The target is a protein from Actinomycetota that contains the N-terminal domain of a PadR transcription regulator. Its binding site spans a helical surface and the neighbouring strands and loops.

Target sequence: MADERLRGNLEMLVLATLARGSAHGYALAEALRTASGGEFDVPEGSLYPALHRLERSGAITSEWVHDGRRRRVYAITAAGAAQLTRETGAWQRFADGVASTLAAPSIRPAVQGV

The starting design is an 81-residue helical minibinder: PDLDEVERELGEQFGADENEVIGIHLEDALDLVRETGDAEEAAQYLKDEAEDIRKVSKTAQAEHLAKSVERIADEIVARLA

The two are predicted to dock like this:
Amino acid sequence: MADERLRGNLEMLVLATLARGSAHGYALAEALRTASGGEFDVPEGSLYPALHRLERSGAITSEWVHDGRRRRVYAITAAGAAQLTRETGAWQRFADGVASTLAAPSIRPAVQGV
Amino acid sequence: PDLDEVERELGEQFGADENEVIGIHLEDALDLVRETGDAEEAAQYLKDEAEDIRKVSKTAQAEHLAKSVERIADEIVARLA
């Protein structure tokens, strides 16, 4: 259940994290876990395919950096920032709908006293 | 050596069609060889990635992935260094 919601939103969460600063894959996984209070443990099997899809679509870019070791460092693009805005808006609408449903008034019986 | 052919051969050997992450790490390492001409550096990159895989996850699947990535690193050196 939690995995399913993470899976469907992982690209948005990756973009949100990279909007705060460029990162290599391990740093990105740690940032996601930290920002979520430990709720999002993102395995390599999910993270790297999401990065690949985002790079293919132009939402992020990467470059090789040598800082003690070789790392592929990812950064959000203008297209990625626009995608993040759209997807955050869609998520917020969904969350609002859930909250409204949970707070909905009780359904009254159609016929009282029966 | 033809790096596209090496990528295809190692992808087949290590099951890149069945495991997208294998294919991604292989592609990244060979991209590094294409950019630097240094097979040893690309292999070291993969070994460092395998270490990071183990830091992120302690599952059997993560250990299998890390071992596969290390073996790909050895093959890159054997074929290209």

On the helical side of the site, the target presents Y26, E44, Y48, P49 and H52. On the strand side, it presents W64 and a run of arginines, R69 to R72. The binder meets these mainly with its second and third helices. All structures and binding effects described here come from computation, not from laboratory measurement. Each trial makes one mutation in the template, meaning the best design so far, and is judged against it.

Trial 1 is D28N. Binder D28, in helix 2, lies against target W64 and R72 and forms a salt bridge with that arginine. Claim: the D28N variant is a better binder than the template. Agree or disagree?

Prediction: Agree, it is expected to bind better. Asparagine keeps both neighbours but gives up the salt bridge, while binder D31 gains a hydrogen bond to target W64. Since D31 already pairs with target R72, a second negative charge here may be dispensable, and removing it may let D31 settle more favourably. D28N joins the template.

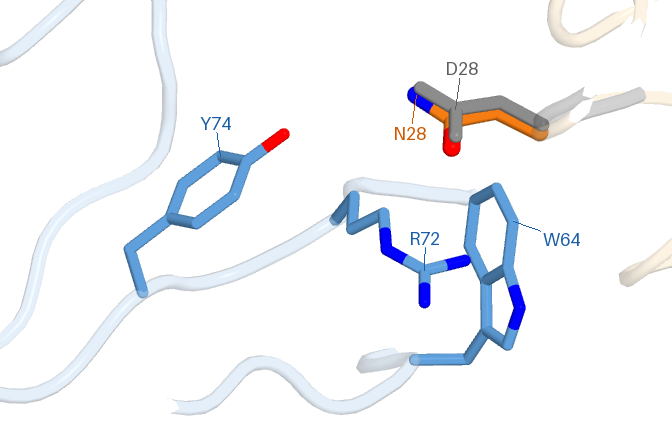
D28N beside target W64, R72 and Y74, with the old side chain gray, the new one orange and target residues blue. Here and below, any dashes link polar atoms that lie close in one sampled model; only those that persist from model to model count as bonds in the text.

Trial 2 concerns binder Y45, in helix 3, which rests against target W64 and R70. What happens to binding when the binder carries Y45W?

Prediction: Binding probably improves. Tryptophan touches the same partners, and its broader ring plausibly covers the aromatic and arginine side chains more fully. Binder V21 loses a contact with target E44, apparently at a tolerable cost. Y45W is carried forward.

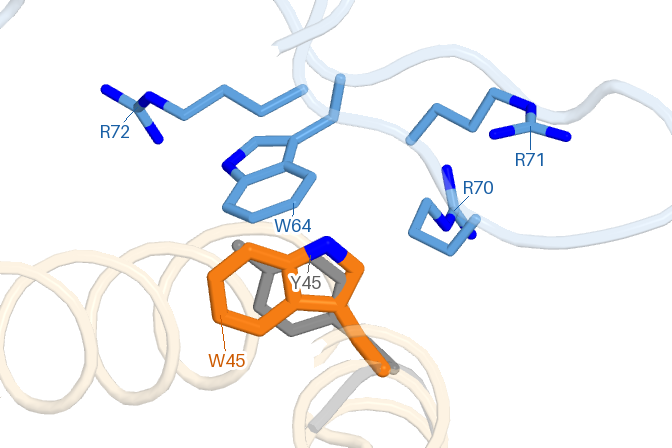
Y45W with target W64, R70, R71 and R72.

Trial 3 changes binder E35, a helix 2 residue touching target W64. Relative to the template, is the E35T variant a tighter or a looser binder?

Prediction: Neither; computed affinity is about the same. The shorter, neutral threonine still reaches target W64, which suggests that this contact needs no charge. The template keeps E35.

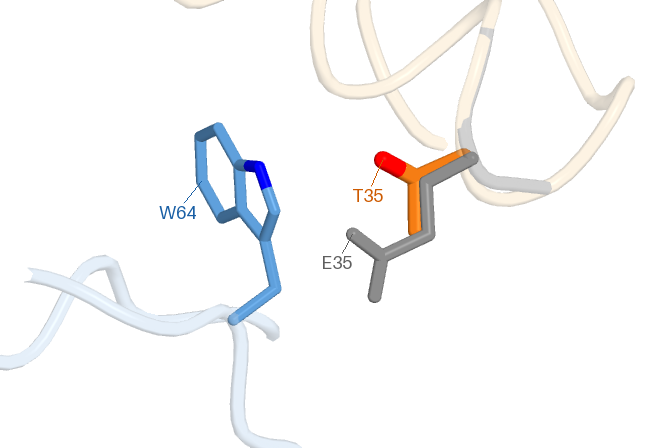
E35T next to target W64.

Trial 4 is G11L, in binder helix 1, where the glycine has no lasting contact with the target. Claim: this variant binds better than the template. Agree or disagree?

Prediction: Disagree; it is modelled as about equal. Leucine makes no lasting contact either. It generally suits a helix better than glycine does, but no benefit shows here, and G11 stays.

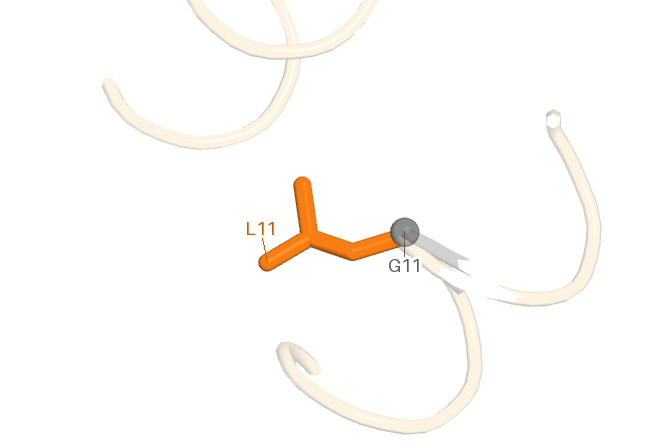
G11L, with no target residue near enough to be drawn.

Trial 5 turns to binder V56, in helix 3, which touches target Y26. What happens to binding with V56M?

Prediction: Binding is expected to improve. Methionine retains target Y26 and also reaches target P43, E44, L47 and Y48, although binder V21 loses touch with target G45. The long, flexible side chain seems to fill space that the short, branched valine cannot reach. The template now carries D28N+Y45W+V56M.

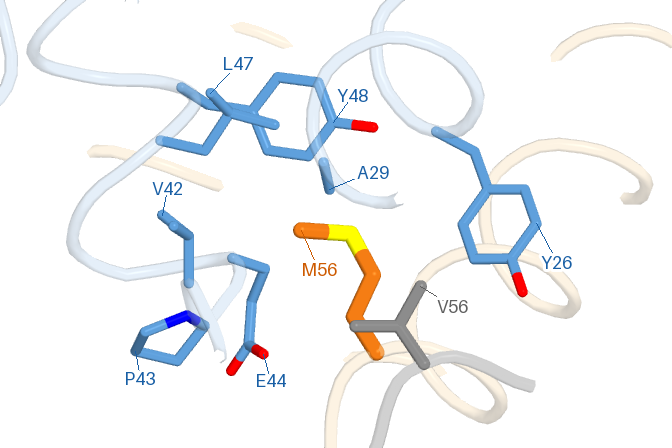
V56M among target Y26, P43, E44, L47 and Y48.

Trial 6 moves one residue back to binder K55, which also leans on target Y26. Is the K55A variant a tighter or a looser binder than the template?

Prediction: Neither; predicted affinity roughly matches. Alanine still touches target Y26, so the long chain and positive charge of lysine appear to add little. The mutation is not kept.

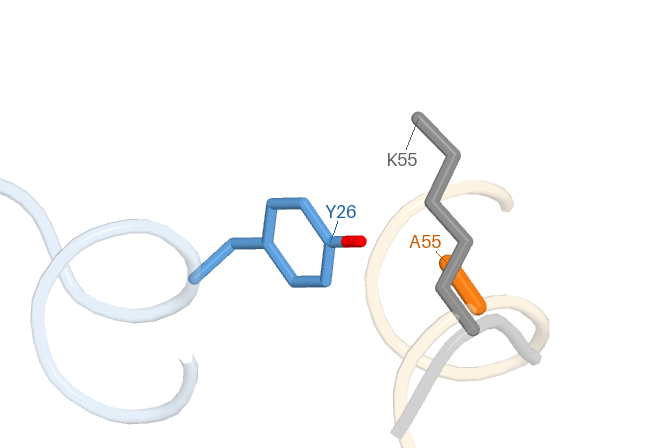
K55A beside target Y26.

Trial 7 is E27A. Binder E27, in helix 2, forms a hydrogen bond with target H52. Claim: the alanine variant is the better binder. Agree or disagree?

Prediction: Disagree; computed binding is about equal. Alanine has no steady partner, and contacts also lapse between binder I24 and target P49 and between binder E35 and target W64. Perhaps these interactions are worth little, or alanine's preference for helices offsets their loss. E27 remains.

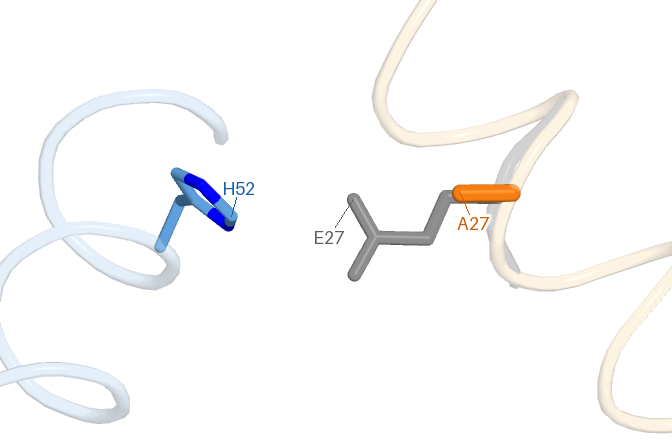
E27A with target H52.

Trial 8 examines binder E41, in helix 3, which lies along target R70 and forms a salt bridge with it. What happens to binding when the binder carries E41D?

Prediction: Binding probably stays level. Aspartate, shorter by one carbon, loses the packing but preserves the salt bridge, suggesting that side-chain length is not critical here. The template is unchanged.

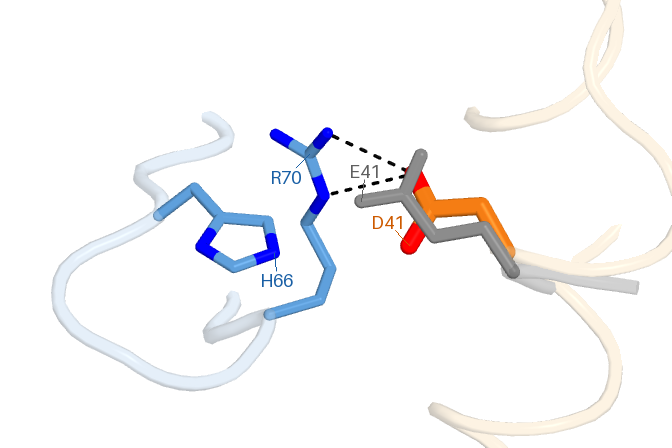
E41D near target H66 and R70.

Trial 9 returns to binder E35 and its contact with target W64. Relative to the template, does the E35Y variant bind more tightly or more loosely?

Prediction: Neither; modelled affinity holds about level. Tyrosine touches target W64 just as glutamate and threonine do. With such different side chains faring alike, this is probably a permissive edge of the interface. E35 again stays.

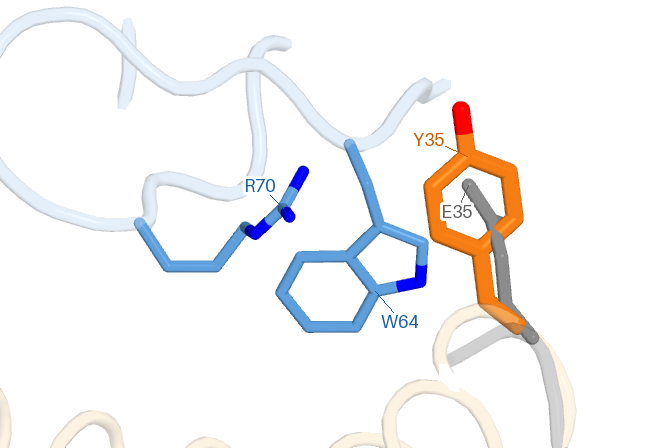
E35Y alongside target W64 and R70.

Trial 10 is S57G. Binder S57 sits in the loop after helix 3 and only grazes target E44. Claim: this variant binds better than the template. Agree or disagree?

Prediction: Disagree; it is expected to be about equal. Glycine's contact with target E44 is just as marginal, and neither losing the hydroxyl nor freeing the backbone seems to matter much. S57 is retained.

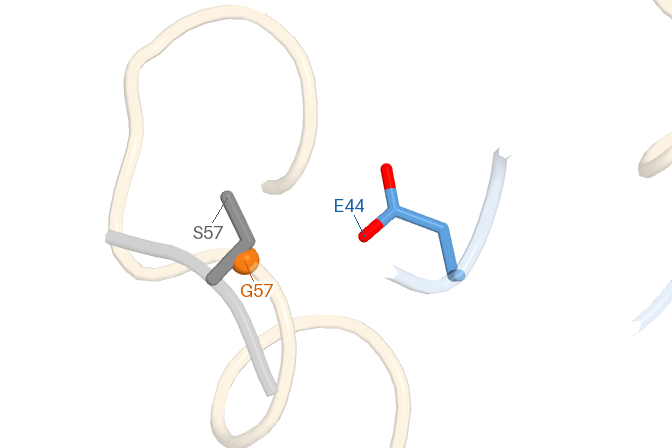
S57G near target E44.

Trial 11 takes binder E49, in helix 3, which is hydrogen-bonded to target Y48. What happens to binding with E49S?

Prediction: Binding probably changes little. Serine has no lasting contact with the target, and packing is lost between binder W45 and target R70 and between binder D48 and target R69. The contacts do not explain why these losses cost so little. The template keeps E49.

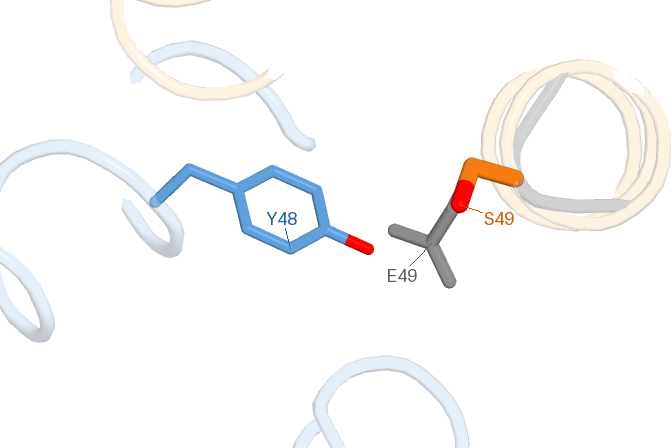
E49S beside target Y48.

Trial 12 alters binder H25, which meets target Y48 from helix 2. Is the H25F variant a tighter or a looser binder than the template?

Prediction: Neither; computed affinity is similar. Phenylalanine keeps a ring against target Y48, and binder V21 regains target G45. However, binder E49 loses its hydrogen bond to target Y48, and binder M56 parts from target L47. Gains and losses may cancel, and H25 stays.

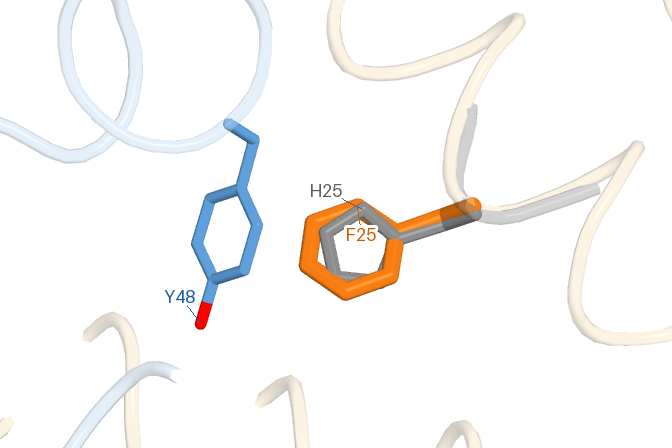
H25F with target Y48.

Trial 13 is D52I. Binder D52, in helix 3, touches target Y26 and forms a salt bridge with target R71. Claim: the D52I variant is a better binder than the template. Agree or disagree?

Prediction: Disagree; it is predicted to bind worse. Isoleucine maintains contact with target Y26 but cannot pair with the arginine, and binder V21 loses contact with target Y48. The likely cause is trading a complementary charge for a nonpolar group beside a positive patch. D52 is retained.

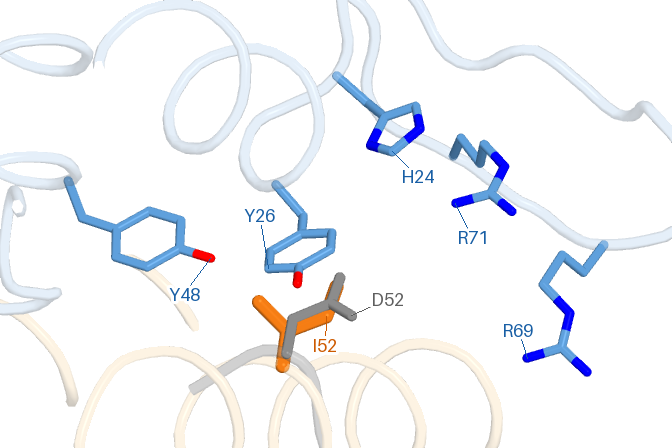
D52I among target H24, Y26, Y48, R69 and R71.

Trial 14 concerns binder I24, in helix 2, which nestles against target Y48, P49 and H52. What happens to binding when the binder carries I24K?

Prediction: Binding probably deteriorates. Lysine leaves those partners and forms a salt bridge with target E55. Binder E27 also loses its hydrogen bond to target H52, and binder E35 its contact with target W64. The new charge pair apparently cannot replace a nonpolar fit against the target's rings. I24 stays.

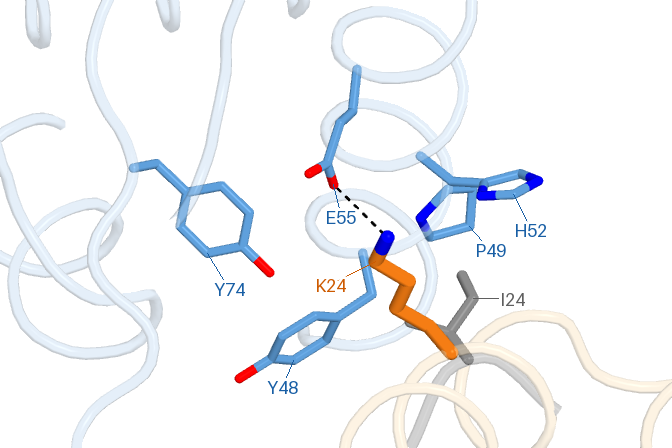
I24K with target Y48, P49, H52, E55 and Y74.

Trial 15 changes binder T36, in helix 2, which only brushes target R70. Relative to the template, is the T36E variant a tighter or a looser binder?

Prediction: Neither; expected affinity is much the same. Glutamate does form a salt bridge with target R70, but that arginine already pairs with binder E41, which may leave little for another acid to add. T36 remains.

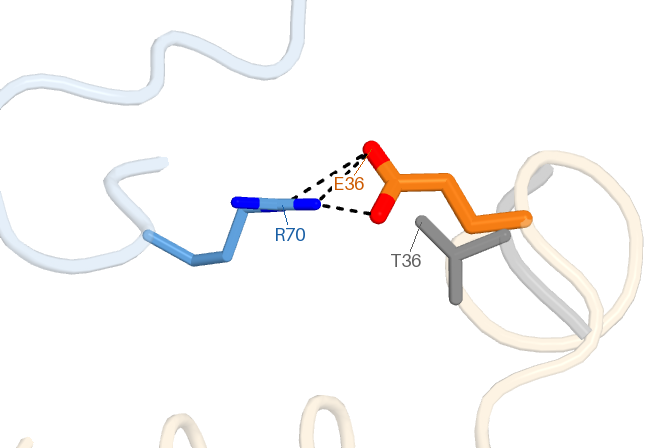
T36E next to target R70.

Trial 16 is E20P. Binder E20, early in helix 2, rests against target P49. Claim: this variant binds better than the template. Agree or disagree?

Prediction: Disagree; modelled binding is about equal. Proline preserves the contact with target P49. It often disrupts helices but is commonly tolerated in their first turn, which may explain the result. The mutation is not carried forward.

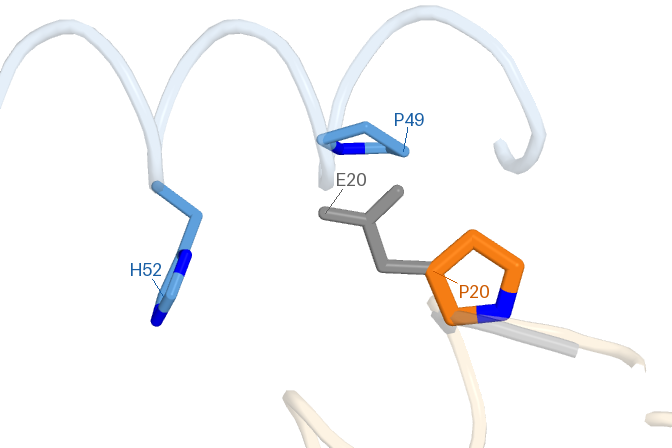
E20P near target P49 and H52.

The best design overall is D28N+Y45W+V56M, which is predicted to bind far better than the starting design and has a confidently modelled interface.

Final sequence: PDLDEVERELGEQFGADENEVIGIHLENALDLVRETGDAEEAAQWLKDEAEDIRKMSKTAQAEHLAKSVERIADEIVARLA

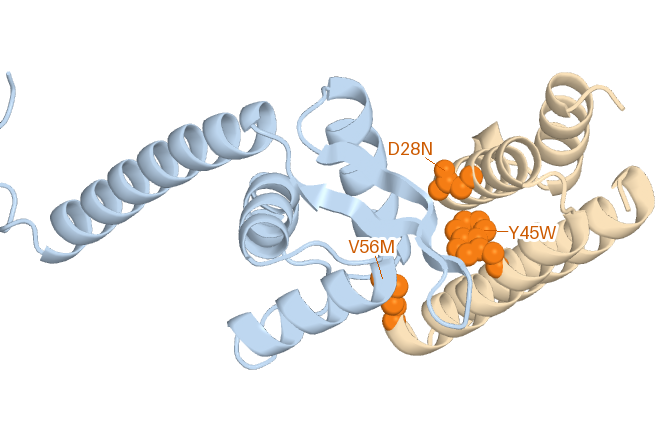
The whole final complex, with the target pale blue, the binder pale orange and the side chains that differ from the start as orange spheres.

Against this target, the predictions favor well-fitted nonpolar side chains on both sides of the site. On the helical side, they prefer isoleucine to lysine at binder position 24, facing target Y48, P49 and H52, and a long, flexible methionine at position 56, reaching from target Y26 to L47 and Y48. On the strand side, they prefer a large aromatic tryptophan at binder position 45, against target W64 and R70.

Near the arginines, the preferred charge depends on position. The predictions favor an acid at binder position 52, paired with target R71, but a neutral amide at position 28, where binder D31 already pairs with target R72. Binder positions 11, 20, 25, 27, 35, 36, 41, 49, 55 and 57 tolerate the single mutations tried, without clear gain. The changes to avoid, by these predictions, are placing a positive charge in the nonpolar contact at position 24 and replacing the acid at position 52 with a hydrophobic side chain. An added salt bridge is not, by itself, a reason to expect tighter binding.